Side-chain preferences of an antibody Fv modelled against a DUF3892 protein

The target is a DUF3892 domain-containing protein from Bacillota, or possibly one domain of it: MDPNKAIIQSVHYGDGGISAVQFQDGRVVDIANAIAMTEAGLIEDVNTGKNREGQKTLRSYPDGDPSNNLSNLPRF

The starting binder is an antibody Fv, numbered sequentially along each chain: VH: QVQLVQSGAEVKKPGASVKVSCKGSGYDFAWHDIHWVRQAPGQRLEWIGEIFPLVANTKYNQKFKGRVTLTVDISASTAYMELSSLRSEDTAVYYCARAFFSRIVGTRLLIWGQGTLVTVSS VL: DVVMTQSPLSLPVTPGEPASISCRSSQSLVKSNGDTFLNWYLQKPGQSPQLLIYGASNRDSGVPDRFSGSGSGTDFTLKISRVEAEDVGVYYCMQTIQSQLTFGQGTKVEIK

Predicted complex (target, then binder):
Amino acid sequence: MDPNKAIIQSVHYGDGGISAVQFQDGRVVDIANAIAMTEAGLIEDVNTGKNREGQKTLRSYPDGDPSNNLSNLPRF
Amino acid sequence: QVQLVQSGAEVKKPGASVKVSCKGSGYDFAWHDIHWVRQAPGQRLEWIGEIFPLVANTKYNQKFKGRVTLTVDISASTAYMELSSLRSEDTAVYYCARAFFSRIVGTRLLIWGQGTLVTVSS
Amino acid sequence: DVVMTQSPLSLPVTPGEPASISCRSSQSLVKSNGDTFLNWYLQKPGQSPQLLIYGASNRDSGVPDRFSGSGSGTDFTLKISRVEAEDVGVYYCMQTIQSQLTFGQGTKVEIK
């Protein structure tokens, strides 16, 4: 395990999906920073994707286990 | 103790560029947004942009479109603001500020640098 | 852009008396759950700005209780119950509902 990787604990939803994430250490970042962190490989268990408008989004890795999807995390 | 210390005053001619530094100490530099705000003489505070140092993610005030570049050097705990194609209207005190973000209350600019006077004169 | 408008722009006060500063925004700073995205800053003469109030009504650590914020929607107020000499300076409201932060024009409070 990389000690510098963050683990998402909870998510906040706005009008267009996830708007902020909270990490297990309590830190909160907006979605733009979370996407940039994910692209830099700094968040466990997530990847980036695009919605139908071509905007970057945060996505769980496809691993066949829906129980670890972002949609199953607590909301704040 | 948490501090932001900025580089010294600059005098520039129109058309030149300026690069202001902002060194953070006493905290985990990479994990806190740095905002840049300026104040021309007798004018309101004006937001320039922000950078999240961990991944160098930037957002800019559209007014400065193409003239401002925000960068960081994490190993030096230092943020930089570069403003190019300077005009006399860019004469101002330039501040860096460390932000805290909360979903509930948004952005708070809690720790400010001492300011850097940039004078642009022909 | 969210336009922030302060009044008055100049506020001479007598020490010990109350002061009140108005801030209006061109769009609501309050989300449907009641969260409010309005800060107040004080810039004392020759100093950098300092945070006083966040979320319209929460005092930052170390801010005296003579400062209070209120308001909702597009109308916000900062009150000083009894102005002291150390309270002189320029007060700015700032919205943080958008990532592009915008400030009011400032209200200069000075002793008359």

The site combines helix, strand and loop residues. Target Met37 is surrounded by heavy-chain Trp31, Phe52, Leu54 and Val55, while target Arg27 and Asp30 form salt bridges with heavy-chain Asp28 and Lys59, respectively. CDR-H3 lies against target His12, Val28, Asp30 and Phe76. All structures and effects described here are predictions from a structural model, unverified by measurement. Each round compares a variant with the parent, the best design up to that point.

The first round puts tryptophan in place of heavy-chain Arg103, a mutation predicted to enhance affinity greatly. Arginine at this CDR-H3 position rests against target His12 and Phe76; tryptophan keeps both partners and adds target Val28, which heavy-chain Phe101 gives up. Among other shifts, light-chain Ser32 gains a hydrogen bond to target Asp15. This largely nonpolar patch probably suits an uncharged side chain, and the variant becomes the parent.

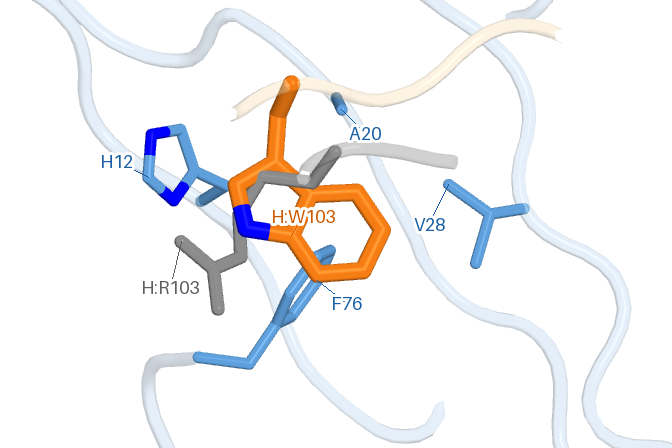
Tryptophan (orange) in place of heavy-chain Arg103 (gray), with target His12, Ala20, Val28 and Phe76 (blue). Here and below, any dashes link polar atoms that lie close in one sampled model; a bond that most other predictions lack is treated as absent in the text.

With leucine in place of heavy-chain Val55, the Fv is expected to bind far less strongly than the parent. Valine in CDR-H2 fits against Ala36 and Met37 of the target helix, whereas the leucine variant cannot be placed reliably. The space may be too tight for a longer side chain.

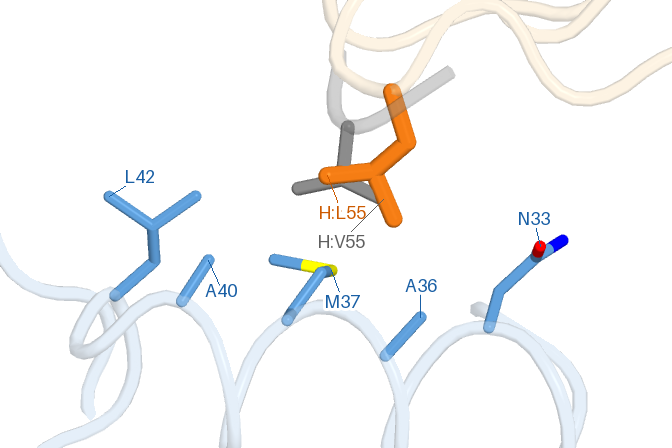
Leucine in place of heavy-chain Val55, with target Asn33, Ala36, Met37, Ala40 and Leu42.

As for asparagine in place of heavy-chain Asp28, predicted binding suffers badly. The salt bridge from CDR-H1 to target Arg27 dwindles to a glancing contact. Since the two side chains are similar in size, the lost charge is the likely cause.

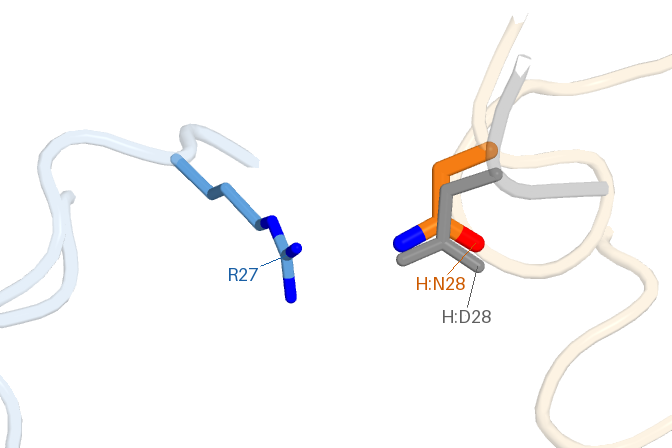
Asparagine in place of heavy-chain Asp28, with target Arg27.

Aspartate in place of light-chain Lys31 likely favors complex formation. Both residues only graze target Asp15 from CDR-L1, and this contact does not explain the gain, since two acids would ordinarily repel. Heavy-chain Phe101 does acquire contacts with target Ala20, Val28 and Val29, so the benefit may be indirect. The mutation is carried forward.

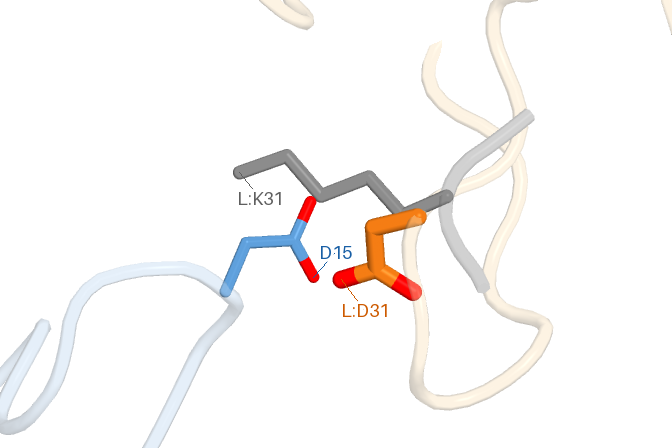
Aspartate in place of light-chain Lys31, with target Asp15.

Threonine in place of heavy-chain Asn57 has an unfavorable computed effect on binding. This CDR-H2 position keeps its hydrogen bond to target Asn33 but loses its packing against target Ala36, and heavy-chain Asp33 loses its own bond to target Asn33. A hydrogen-bonding group alone seems insufficient without asparagine's shape.

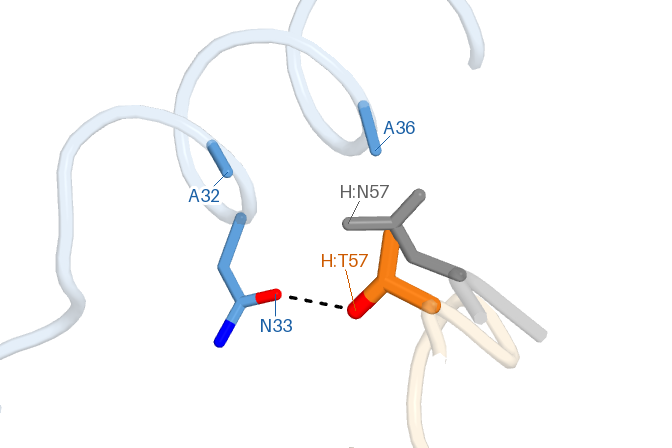
Threonine in place of heavy-chain Asn57, with target Ala32, Asn33 and Ala36.

Valine in place of heavy-chain Asn57 is modelled as an affinity-reducing mutation. Its side chain cannot form a hydrogen bond and merely brushes target Ala32, Asn33 and Ala36, while the bond from heavy-chain Asp33 again disappears. Valine and threonine both branch close to the backbone, which may fit poorly against this part of the helix.

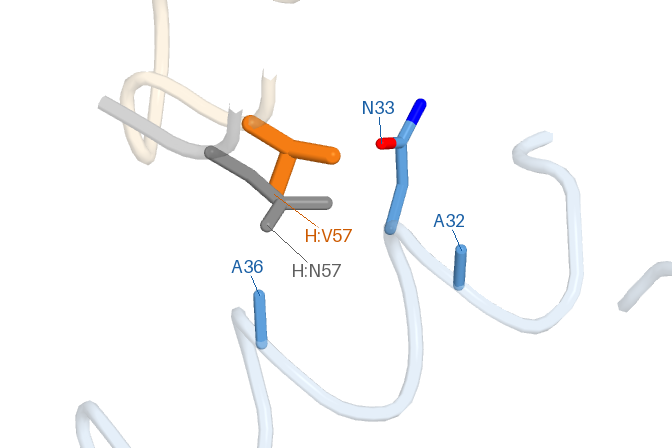
Valine in place of heavy-chain Asn57, with target Ala32, Asn33 and Ala36.

The variant with isoleucine in place of heavy-chain Phe52 is predicted to bind much more weakly than the parent. The CDR-H2 ring lies against target Asn33 and Met37, and with isoleucine no dependable arrangement of the complex emerges. Hydrophobic character alone apparently cannot replace a broad, flat ring.

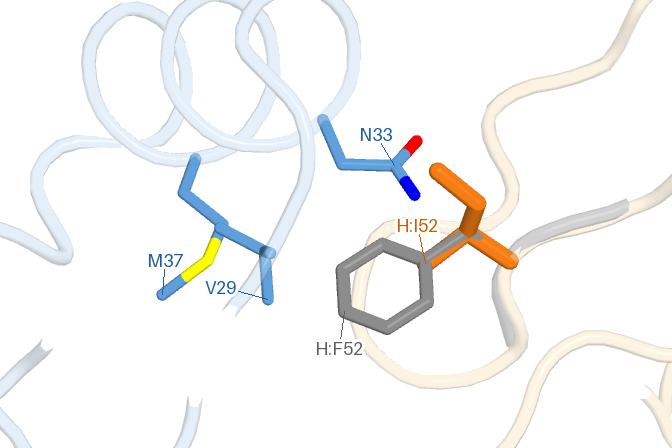
Isoleucine in place of heavy-chain Phe52, laid onto the parent's pose, with target Val29, Asn33 and Met37.

With asparagine in place of heavy-chain Phe52, modelled binding falls sharply. An amide could in principle pair with target Asn33, but the placement is too uncertain to assign contacts. A small polar group is presumably a poor cover for target Met37.

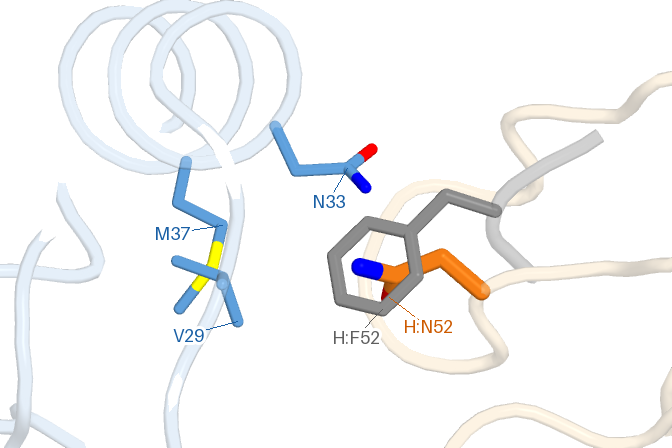
Asparagine in place of heavy-chain Phe52, with target Val29, Asn33 and Met37.

Leucine in place of heavy-chain Asp33 is expected to disfavor complex formation strongly. In the parent, this CDR-H1 aspartate sits near the like charge of target Asp30 but hydrogen-bonds to target Asn33. Leucine removes both interactions, heavy-chain Glu50 now lies near target Asp30, and heavy-chain Phe101 loses target Ala20 and Val28. The lost bond and packing appear to outweigh any electrostatic relief.

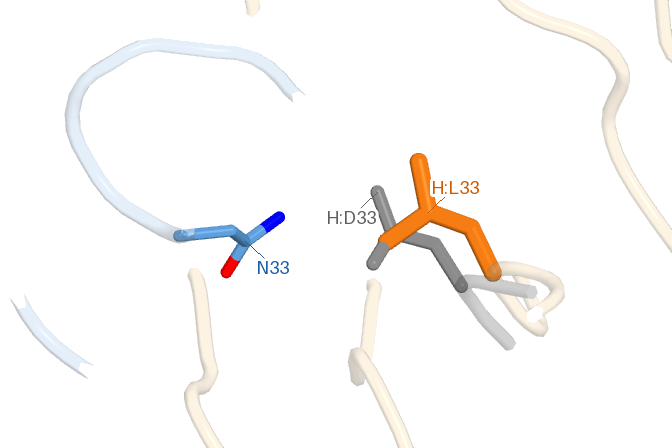
Leucine in place of heavy-chain Asp33, with target Asn33.

For alanine in place of heavy-chain Leu54, the predicted effect on binding is highly unfavorable. Leucine reaches from CDR-H2 to target Met37 and Leu42, whereas alanine makes no lasting contact. A methyl group is probably too short to bury this hydrophobic surface.

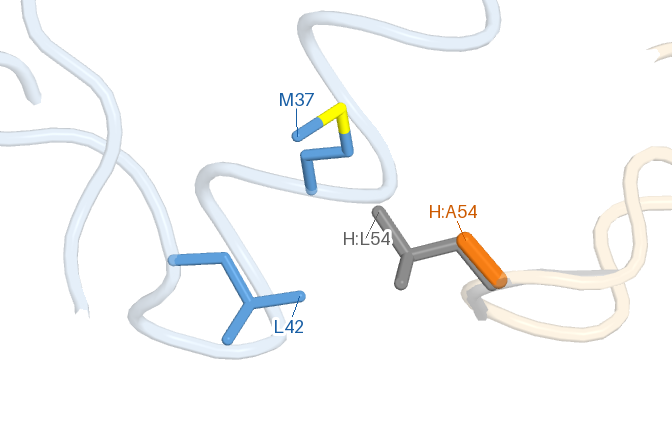
Alanine in place of heavy-chain Leu54, with target Met37 and Leu42.

Phenylalanine in place of light-chain Asn33 greatly reduces computed affinity. The CDR-L1 asparagine hydrogen-bonds to target His12 and to the backbone of target Tyr13; the ring instead leans on target Tyr13 and Gly14. This packing seems a poor exchange for bonds that satisfy the strand's polar groups.

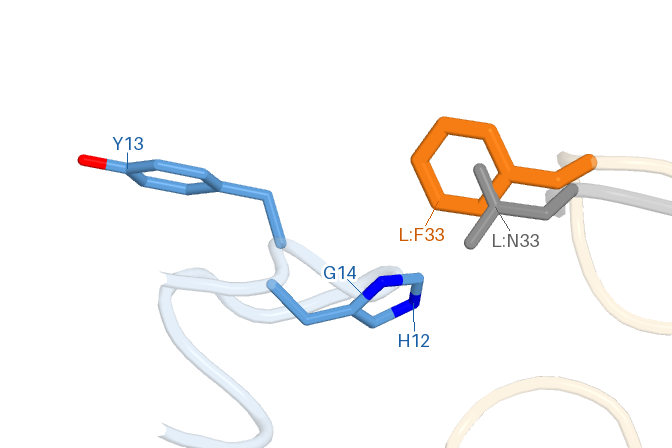
Phenylalanine in place of light-chain Asn33, with target His12, Tyr13 and Gly14.

With serine in place of heavy-chain Phe52, the variant is modelled to bind far less tightly than the parent. The ring's contacts with target Asn33 and Met37 give way to an ill-defined complex. Together with isoleucine and asparagine, serine suggests that the ring's size and shape matter, whatever the polarity of its replacement.

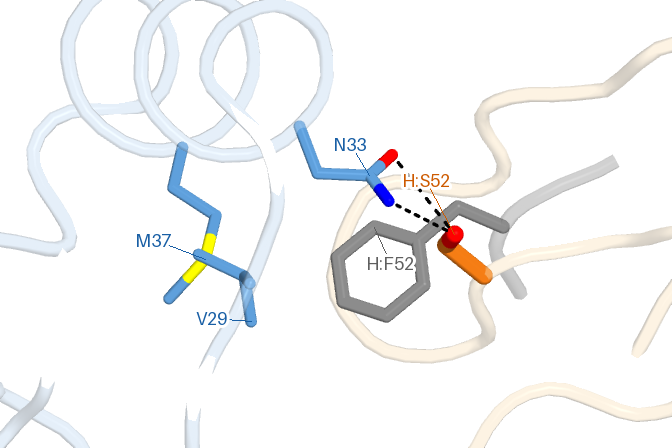
Serine in place of heavy-chain Phe52, with target Val29, Asn33 and Met37.

With proline in place of heavy-chain Trp103, predicted binding improves. Proline retains target His12 and Phe76 and trades target Val28 for Ala20, while heavy-chain Asp33 is no longer close to target Asp30. Aromatic bulk thus appears unnecessary: a compact nonpolar ring can serve this patch and may also stiffen CDR-H3. This variant becomes the parent.

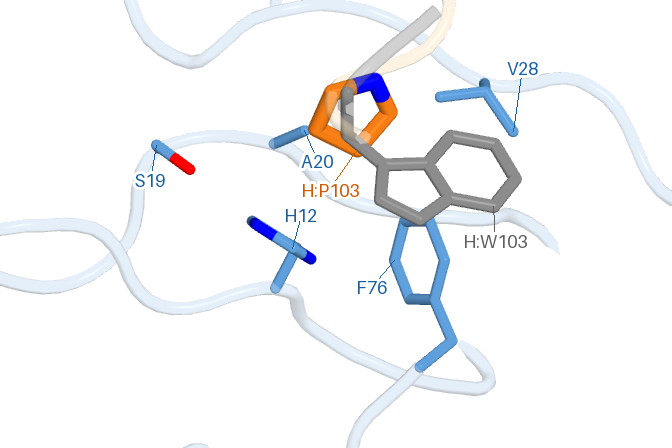
Proline in place of heavy-chain Trp103, with target His12, Ser19, Ala20, Val28 and Phe76.

Leucine in place of heavy-chain Phe100 likely leaves complex formation about the same. Although the position belongs to CDR-H3, neither side chain engages the target consistently, which would account for the tolerance. The parent is retained.

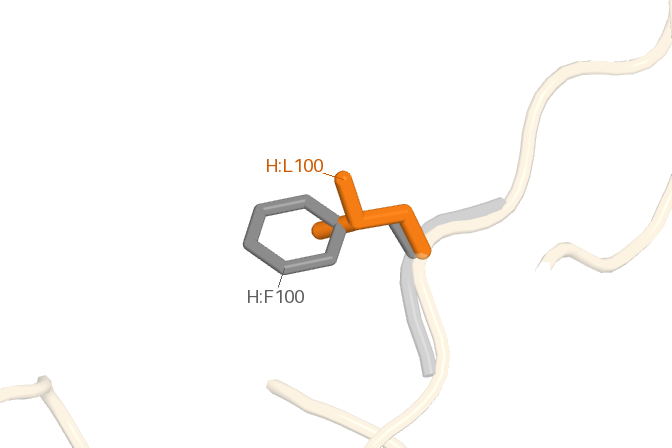
Leucine in place of heavy-chain Phe100, with no target residue near enough to show.

Asparagine in place of heavy-chain Lys59 is roughly neutral for predicted binding. The salt bridge from CDR-H2 to target Asp30 vanishes and nothing replaces it, so the contacts do not explain the result. The pair may gain little over leaving both charges in water. Lysine stays.

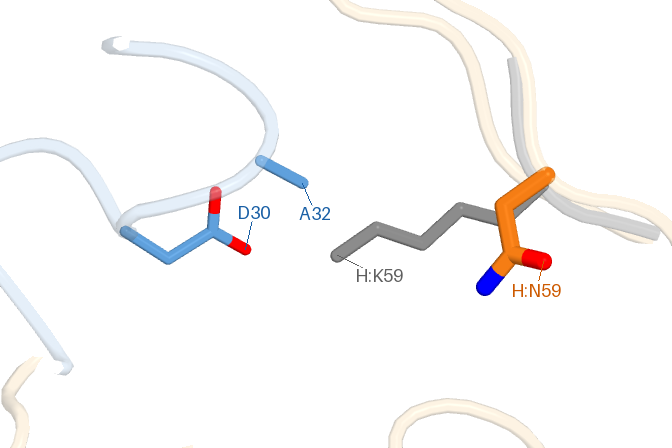
Asparagine in place of heavy-chain Lys59, with target Asp30 and Ala32.

The best design overall has proline in place of heavy-chain Arg103 and aspartate in place of light-chain Lys31. It is predicted to bind far better than the start, and its interface is modelled with confidence. Its sequence is: VH: QVQLVQSGAEVKKPGASVKVSCKGSGYDFAWHDIHWVRQAPGQRLEWIGEIFPLVANTKYNQKFKGRVTLTVDISASTAYMELSSLRSEDTAVYYCARAFFSPIVGTRLLIWGQGTLVTVSS VL: DVVMTQSPLSLPVTPGEPASISCRSSQSLVDSNGDTFLNWYLQKPGQSPQLLIYGASNRDSGVPDRFSGSGSGTDFTLKISRVEAEDVGVYYCMQTIQSQLTFGQGTKVEIK

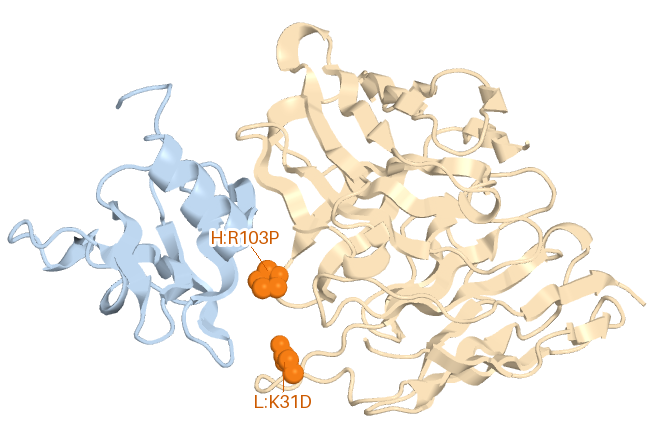
The final complex, with the target in pale blue, the binder in pale orange and the side chains that differ from the start as orange spheres.

The predictions favor a closely fitted hydrophobic cluster around target Met37: an aromatic ring at heavy-chain 52, leucine's reach at 54 and compact valine at 55. Heavy-chain Trp31 and Phe101 add packing, though neither is varied here. Against target His12 and Phe76, heavy-chain 103 does best with proline, then tryptophan, then arginine.

The favored polar residues are heavy-chain Asp28 opposite target Arg27, heavy-chain Asp33 and Asn57 bonding to target Asn33, and light-chain Asn33 bonding to target His12 and Tyr13. Aspartate is preferred to lysine at light-chain 31 for unclear reasons, while heavy-chain 59 and 100 tolerate the mutations tried. The predictions argue against resizing the cluster's CDR-H2 side chains, neutralizing the partner of target Arg27, or exchanging hydrogen bonds for nonpolar contact.